Target, a CheW-like domain-containing protein from Methylophaga sp.: MLFIPSDTSSDAYEAATTLEKAIEQAKPIANNKDWRTSDFQALIFDVQGLKLAIPLHDLNGILTWPEKSLPKIPGKPNWYSGLYSQGHQHTQVIDTGHIVLPSQYQNSKNKSQFIIAIANGKWGLACNKVESVVTLSPDDVRWRQHSGKRPWLAGTVLKQMCSILNIDELIKKF

Starting binder, a 114-residue nanobody (VHH): QVQLVETGGGLVQPGGSLRLSCTASGFTANYNIRTWYRQAPGKQRELVAVILIVVDITNYTDSVRGRFTISRDNTKNMVYLQMNSLKPEDTAVYYCNVWNTDSWGQGTQVTVSS

Predicted complex (target, then binder):
Amino acid sequence: MLFIPSDTSSDAYEAATTLEKAIEQAKPIANNKDWRTSDFQALIFDVQGLKLAIPLHDLNGILTWPEKSLPKIPGKPNWYSGLYSQGHQHTQVIDTGHIVLPSQYQNSKNKSQFIIAIANGKWGLACNKVESVVTLSPDDVRWRQHSGKRPWLAGTVLKQMCSILNIDELIKKF
Amino acid sequence: QVQLVETGGGLVQPGGSLRLSCTASGFTANYNIRTWYRQAPGKQRELVAVILIVVDITNYTDSVRGRFTISRDNTKNMVYLQMNSLKPEDTAVYYCNVWNTDSWGQGTQVTVSS
Repeated sequence: MLFIPSDTSSDAYEAATTLEKAIEQAKPIANNKDWRTSDFQALIFDVQGLKLAIPLHDLNGILTWPEKSLPKIPGKPNWYSGLYSQGHQHTQVIDTGHIVLPSQYQNSKNKSQFIIAIANGKWGLACNKVESVVTLSPDDVRWRQHSGKRPWLAGTVLKQMCSILNIDELIKKF
Repeated sequence: QVQLVETGGGLVQPGGSLRLSCTASGFTANYNIRTWYRQAPGKQRELVAVILIVVDITNYTDSVRGRFTISRDNTKNMVYLQMNSLKPEDTAVYYCNVWNTDSWGQGTQVTVSS
């Protein structure tokens, strides 16, 4: 006689499996961020020879690196490059490569030339070159589903073969 | 408080040219990402062109690329849009804006009709 445990047992297994799938399907792909579902602009820039991207809506401006060094602030971590000041605007400049690049690319041999202002000008990403502004569709980016130990890495821009950053997550490192 | 004034619109035949001007005040130039938008009747406002003033890097929406040129004059705090080879679908009110602000001027009407 071929008896599988009753439909009650089968129903409980099916319900648990269905719930697991529903939970997995209910994971937010993107919180209310419409920019990932339609065309958007992105800044492409260079840090220590590697290309990075940010969405233009995170960009507040581009600053020229001052001729003199940025003032150092005692007690700050080594990824803190200094304070950029102009008028009432104060921008805390970050050694971008030290935070976002693999350690083999963190030996800074090239001088930074620009500061990418973000977060209403509160923070600035040091970079070596500003490359371009490009229009991207959602299909131009391979979006990451798991942030793991690098939550600031939102995905890869396929044509430029560069990482696009999640600025909201990156700011949390500061 | 950014204040924006657009000028240079008008009526033009297809294939013609116009040069729009934007005066902006109330901000510092070092943070300037300057833009042109347009809005046709019954349509959403769309980005037309962007310039990163410090590095003089530009980008355009595909429908105007090769026909329109955004440029700047920092000594006069002016941004321009040179529009060549105009088409009827370019008919819209054109607005300049400082990126990431909600300040808008009255715009300038561009009408392209045969």

The site combined a helical stretch of the target, Leu56 to Asp58, with strands carrying Gln41, Asn60 to Thr64, Phe114 and Val130 to Thr135. In the starting complex, the binder's CDR1 lay against target Leu59, Gly61 and Leu63, CDR2 covered Ile62, Phe114, Val130 and Val133, and CDR3 hydrogen-bonded to the backbone of Leu56 and Leu59. Numbering is sequential along each chain. All structures and outcomes were computed rather than measured, so every effect on binding is a prediction. Each mutant was made from, and compared with, the best design at that point, called the baseline.

Tyr31Val with Ile57Trp lowered predicted affinity. Binder Tyr31 had rested on target Leu63, Gln89 and Ala117 and hydrogen-bonded to Gln89, whereas valine only grazed Ile62 and Leu63. Binder Ile57 had lain against target Val130 and Ser132, but the tryptophan met Ile23, Ala26, Leu56 and Val133 in a different pose. The bulky indole may not have fitted the original arrangement, although neither substitution was tested alone.

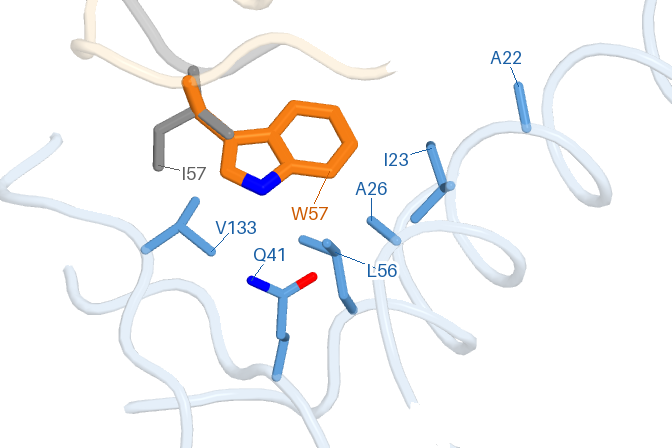
Ile57Trp near target Ile23, Ala26, Leu56 and Val133, with the old binder laid onto the new pose, the old side chain gray, the new one orange and target residues blue. The close-ups each come from a single predicted structure, whose polar contacts are dashed; the text follows the consensus of the predictions, so the two can differ.

Asn30Tyr, Ile33Phe and Val55Ala together were predicted to diminish binding greatly. Binder Asn30 had only brushed target Gln86, but Ile33 had sat against target Leu59 and Gly61, and Val55 against target Phe114 and Val130. The mutant could not be placed reliably, so its contacts could not show which substitution was responsible.

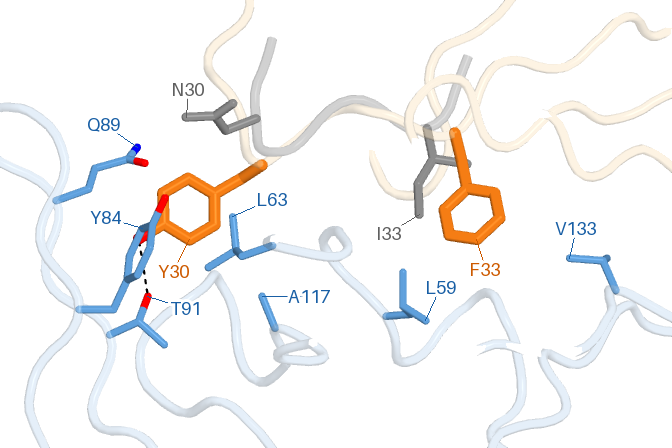
Asn30Tyr and Ile33Phe, with target residues including Leu59, Leu63, Tyr84 and Gln89.

Ile33Phe alone also caused a steep fall in predicted affinity. Again no dependable pose emerged, so this substitution was enough to account for the preceding result. The isoleucine had packed against target Leu59 and Gly61, and since contact with glycine means lying close to the main chain, there was probably little room for an aromatic ring.

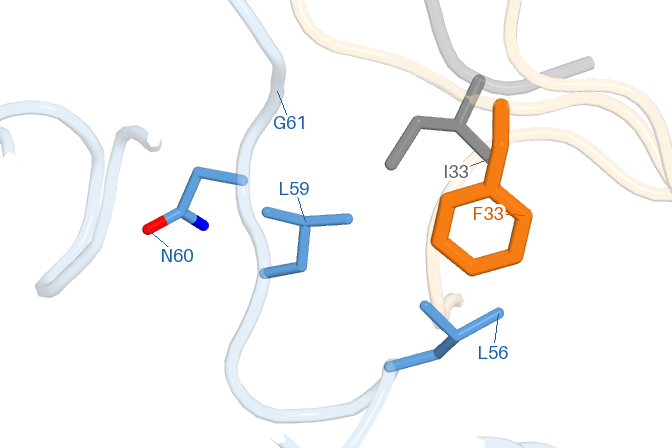
Ile33Phe beside target Leu56, Leu59, Asn60 and Gly61.

Ile57Gln was predicted to be very harmful. Glutamine kept the contact with target Ser132 but lost Val130, and the pose shifted, with binder Asn30 now touching target Leu63. A polar amide was presumably a poor replacement for a branched hydrocarbon against the target's valine.

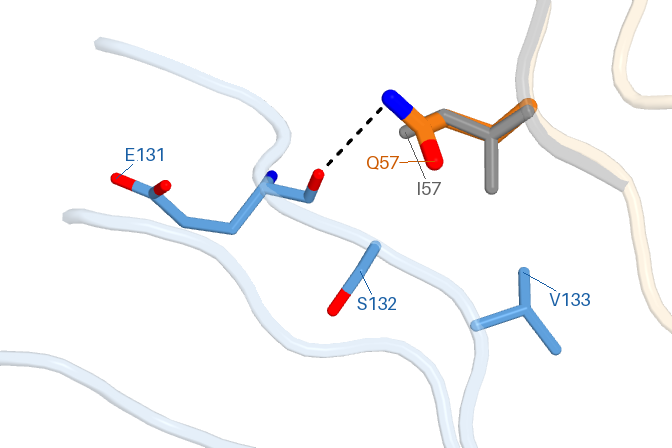
Ile57Gln beside target Glu131, Ser132 and Val133, with the old binder laid onto the new pose.

With Tyr31Asn, predicted affinity rose, and this mutant became the baseline. The tyrosine's contacts with target Leu63, Gln89 and Ala117 gave way to a glancing touch on Asn60. Its neighbors, however, gained contacts: binder Asn30 with target Gln89, and binder Asn32 with target Ile62. Replacing the large ring with a compact amide may have let CDR1 settle more favorably along the strand.

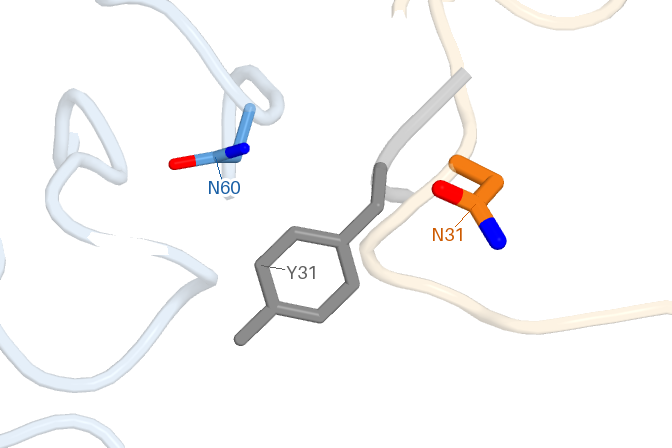
Tyr31Asn near target Asn60, with the old binder superposed on the new pose.

Ile33Leu sharply decreased predicted affinity. Where isoleucine had fitted against target Leu59 and Gly61, leucine left the binder without a trustworthy placement. The two are equal in size and similarly hydrophobic, so this result, with that for phenylalanine, suggested that isoleucine's β-branched shape mattered.

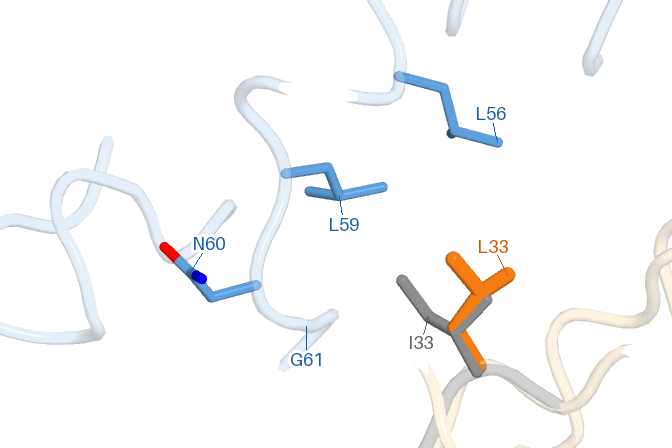
Ile33Leu beside target Leu56, Leu59, Asn60 and Gly61, with the mutant laid onto the earlier design's pose.

Val55Leu was predicted to diminish binding severely. Both side chains packed against target Phe114 and Val130, so the contacts did not explain the loss. The longer side chain may have strained a snug fit.

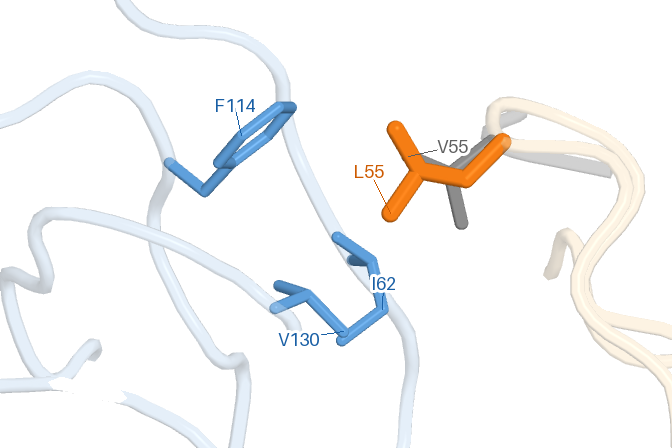
Val55Leu among target Ile62, Phe114 and Val130, with the old binder laid onto the new pose.

Ala29Ile with Trp99Leu was predicted to boost binding, and both substitutions were carried forward. Binder Ala29 had touched target Gln86, whereas isoleucine made no lasting contact. Binder Trp99 had packed against target Leu56 and His57 and hydrogen-bonded to the backbone of Leu56 and Leu59; leucine gave up those bonds and nestled against the two leucines. In CDR2, binder Val50, Leu52 and Val54 gained target Leu56, Ile62 and Phe114, respectively, while binder Asn30 lost a hydrogen bond to target Gln89 and binder Asn32 left target Ile62. Closer nonpolar packing plausibly outweighed the losses, although the two substitutions were not separated.

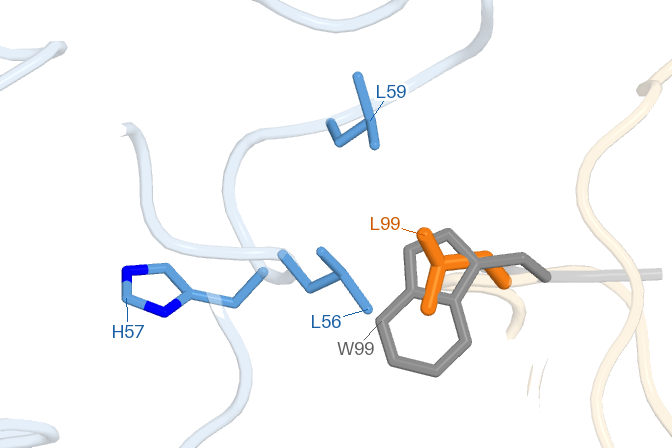
Trp99Leu beside target Leu56, His57 and Leu59.

Combining Ile57Ala and Leu99Ser made predicted affinity fall far below the baseline. Alanine no longer reached target Val130 and Ser132, and serine exchanged packing against target Leu56 and Leu59 for a hydrogen bond to the Asn60 backbone. In a shifted pose, binder Val50 moved from target Leu56 to Val133, and binder Asn59 traded its bonds to target Gln41 and Thr135 for one to the Val133 backbone. The new polar contacts apparently could not replace two hydrophobic anchors.

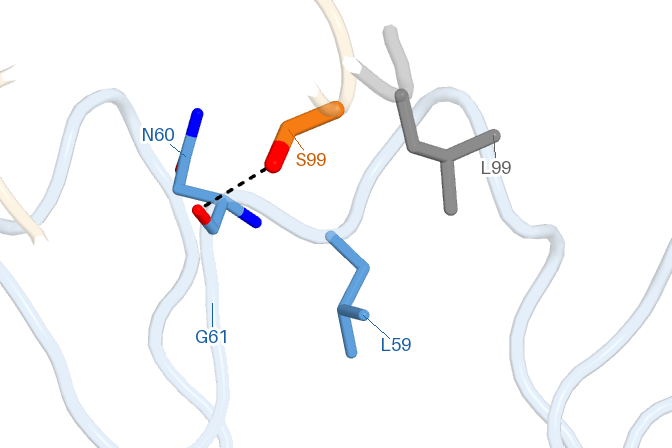
Leu99Ser near target Leu59, Asn60 and Gly61, with the old binder superposed on the new pose.

The mutant carrying Asn30Thr, Val54Leu and Asn59Leu showed a large decrease in predicted affinity. Binder position 30, previously free of stable contacts, gained a main-chain hydrogen bond with target Gly61 and packing against Leu63. Binder Leu54 kept target Ile62 but exchanged Phe114 for Leu63. Binder Leu59 lay against target Gln41, Val133 and Val134 but could not reproduce the asparagine's hydrogen bonds to Gln41 and Thr135. Binder Val50 and Val55 also lost target Leu56 and Val130, respectively, so both lost bonds and disturbed CDR2 packing may have contributed.

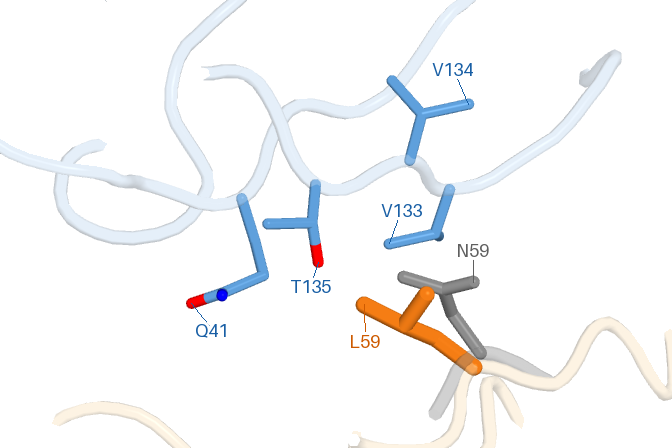
Asn59Leu beside target Gln41, Val133, Val134 and Thr135.

Phe27Ser, Arg34Met and Val54Ala together increased predicted affinity, and all three entered the baseline. Binder positions 27 and 34 made no persistent target contact before or after. Alanine at 54 kept target Ile62 and released Phe114. Binder Asn31 gained a backbone-to-backbone hydrogen bond with target Ile62, which binder Ile33 now also touched, while binder Leu99 lost target Leu59. A smaller residue at 54 may have let CDR1 approach the strand, but indirect effects of the other two substitutions could not be excluded.

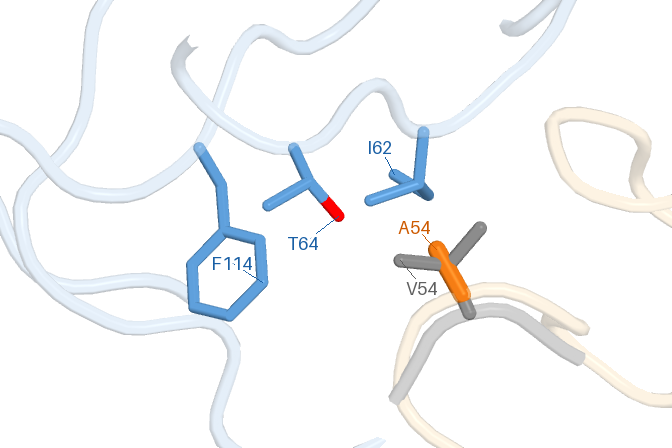
Val54Ala near target Ile62, Thr64 and Phe114.

The combination of Asn31Ser, Ala54Ser and Leu99Arg was predicted to be highly harmful. Besides its main-chain bond to target Ile62, binder Asn31 had packed against target Leu63 and hydrogen-bonded to Tyr84; serine retained none of this. Binder Ser54 bonded to the backbone of target Ile62 in place of alanine's packing, and binder Arg99 left target Leu56 for Ile23 and a backbone hydrogen bond with Asn60. The pose shifted, with binder Ile33 and Leu52 leaving target Ile62 and binder Asn100 losing its bond to target His57. Although some new contacts formed, polar side chains seemed ill suited to the nonpolar surfaces at target Leu56 and Ile62.

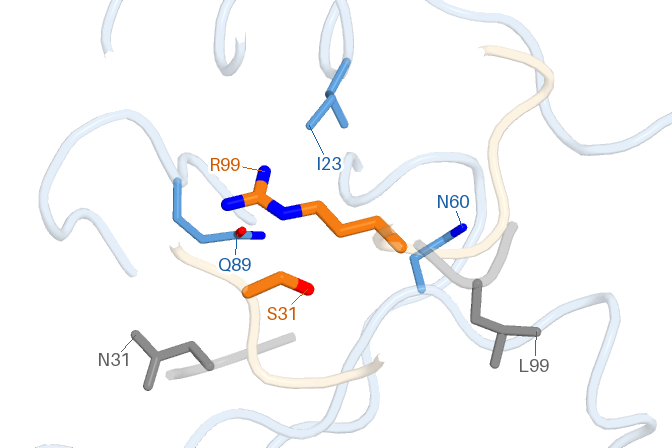
Leu99Arg and Asn31Ser with target Ile23, Asn60 and Gln89, the old binder laid onto the new pose.

With Asn31Asp, Ile57Gln and Asn100Gly, predicted affinity fell steeply. Aspartate preserved the contacts with target Ile62 and Leu63 but not the bond to Tyr84. Glutamine only skimmed target Glu131 and Ser132, losing Val130, and binder Ile33 lost target Ile62. Glycine removed the hydrogen bonds from binder Asn100 to the backbone of target Leu56, His57 and Leu59. Because Ile57Gln alone had been very costly in an earlier background, the share of the other two remained uncertain.

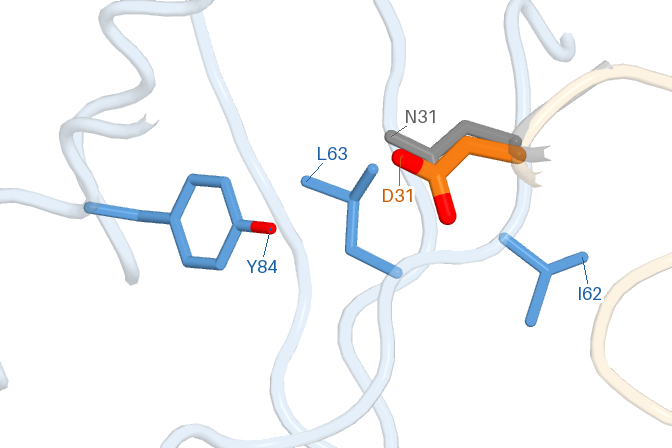
Asn31Asp beside target Ile62, Leu63 and Tyr84, with the old binder superposed on the new pose.

Ala54Leu with Asn100Gln was predicted to diminish binding greatly. Leucine reached beyond target Ile62 to Leu63, Thr64 and Phe114, but binder Ile33 lost its hold on target Ile62. Glutamine kept the bonds to the backbone of target His57 and Leu59, lost that to Leu56, and added one to Asn60. The longer side chains found new partners, but perhaps held the rest of the binder away from its best fit.

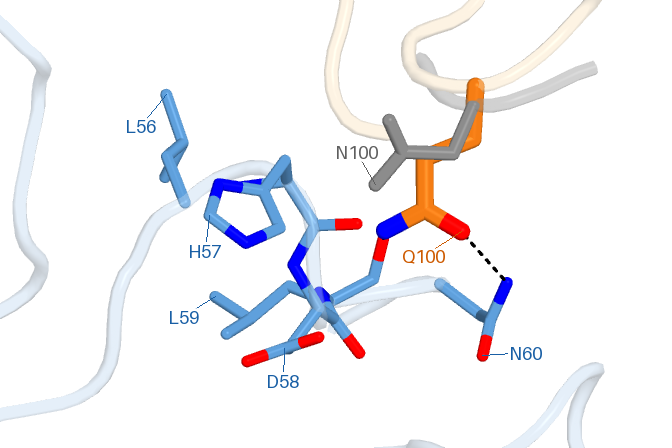
Asn100Gln alongside target Leu56, His57, Asp58, Leu59 and Asn60.

Pairing Ala54Asp with Ile57Val brought a large fall in predicted affinity. Aspartate only brushed target Ile62 and Thr64, and valine kept target Ser132 but lost Val130 and Glu131. The pose shifted, and binder Ile33 again left target Ile62. Both a charge beside a nonpolar surface and a shortened side chain at 57 were plausible causes.

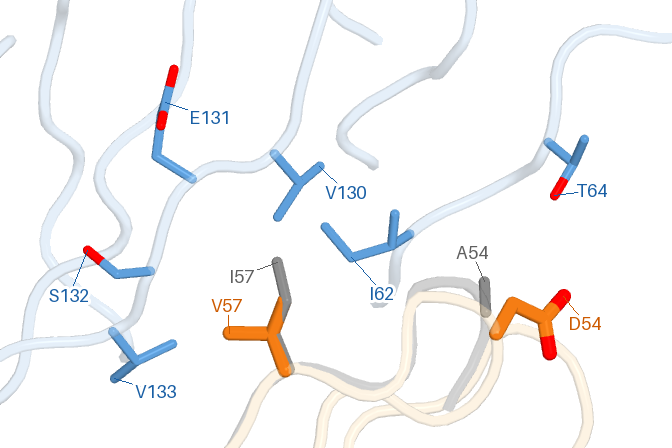
Ile57Val and Ala54Asp with target Ile62, Thr64 and Val130 to Val133, the old binder laid onto the new pose.

Leu52Ile was predicted to be harmless, leaving modeled affinity about the same, and the baseline kept leucine. Both isomers packed against target Ile62 and Val133, suggesting that this position was less sensitive to branching than binder position 33.

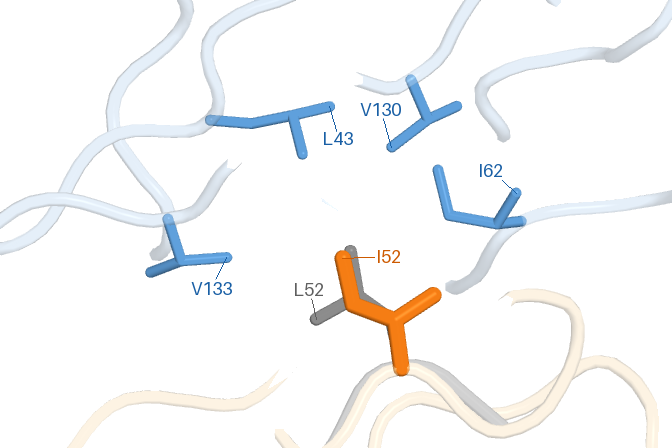
Leu52Ile among target Leu43, Ile62, Val130 and Val133.

With Asn31Glu, Ile53Thr and Leu99Trp, predicted affinity decreased sharply. Glutamate retained the contacts with target Ile62, Leu63 and Tyr84, and binder position 53 had no lasting partner in either form. Tryptophan packed against target Leu56 and His57 and bonded to the Leu56 backbone, but the pose shifted: binder Val50 and Asn100 lost their contacts with target Leu56, and binder Ile33 lost target Ile62. The indole may have displaced its neighbors, although its effect was not isolated.

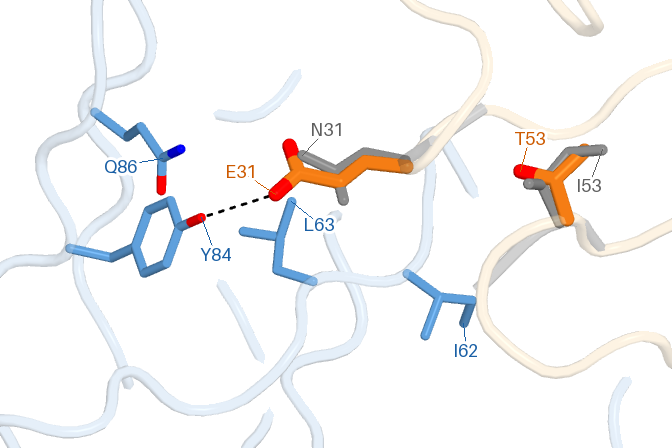
Asn31Glu and Ile53Thr with target Ile62, Leu63, Tyr84 and Gln86, the old binder superposed on the new pose.

The best design carried Phe27Ser, Ala29Ile, Tyr31Asn, Arg34Met, Val54Ala and Trp99Leu. Its predicted affinity was far above that of the starting binder, and its interface was modeled with confidence.

Final binder: QVQLVETGGGLVQPGGSLRLSCTASGSTINNNIMTWYRQAPGKQRELVAVILIAVDITNYTDSVRGRFTISRDNTKNMVYLQMNSLKPEDTAVYYCNVLNTDSWGQGTQVTVSS

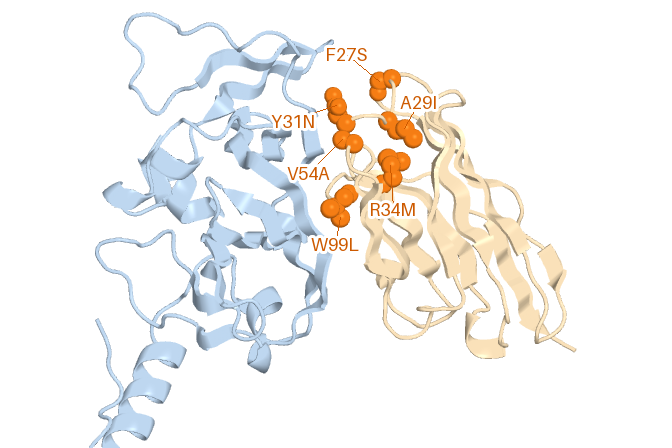
The final complex, with the target pale blue, the binder pale orange and the side chains that differ from the start as orange spheres.

Overall, the predictions favored closely fitted aliphatic side chains on the binder: Ile33 against target Leu59, Gly61 and Ile62, Val55 against target Phe114 and Val130, Ile57 along target Val130 to Ser132, and Val50 and Leu99 against target Leu56. Binder position 52 accepted leucine or isoleucine, and the best design placed a small alanine at 54 beside target Ile62. Binder asparagines supplied the hydrogen bonds, from position 31 to target Ile62 and Tyr84, from 59 to target Gln41 and Thr135, and from 100 to the backbone of target Leu56, His57 and Leu59. Single substitutions argued against leucine or phenylalanine at 33, leucine at 55, glutamine at 57 and keeping tyrosine at 31. Less certainly, because the substitutions came in groups, the predictions also disfavored bulky or polar residues at 54 and 99, shorter or larger ones at 57, and replacing any of those asparagines.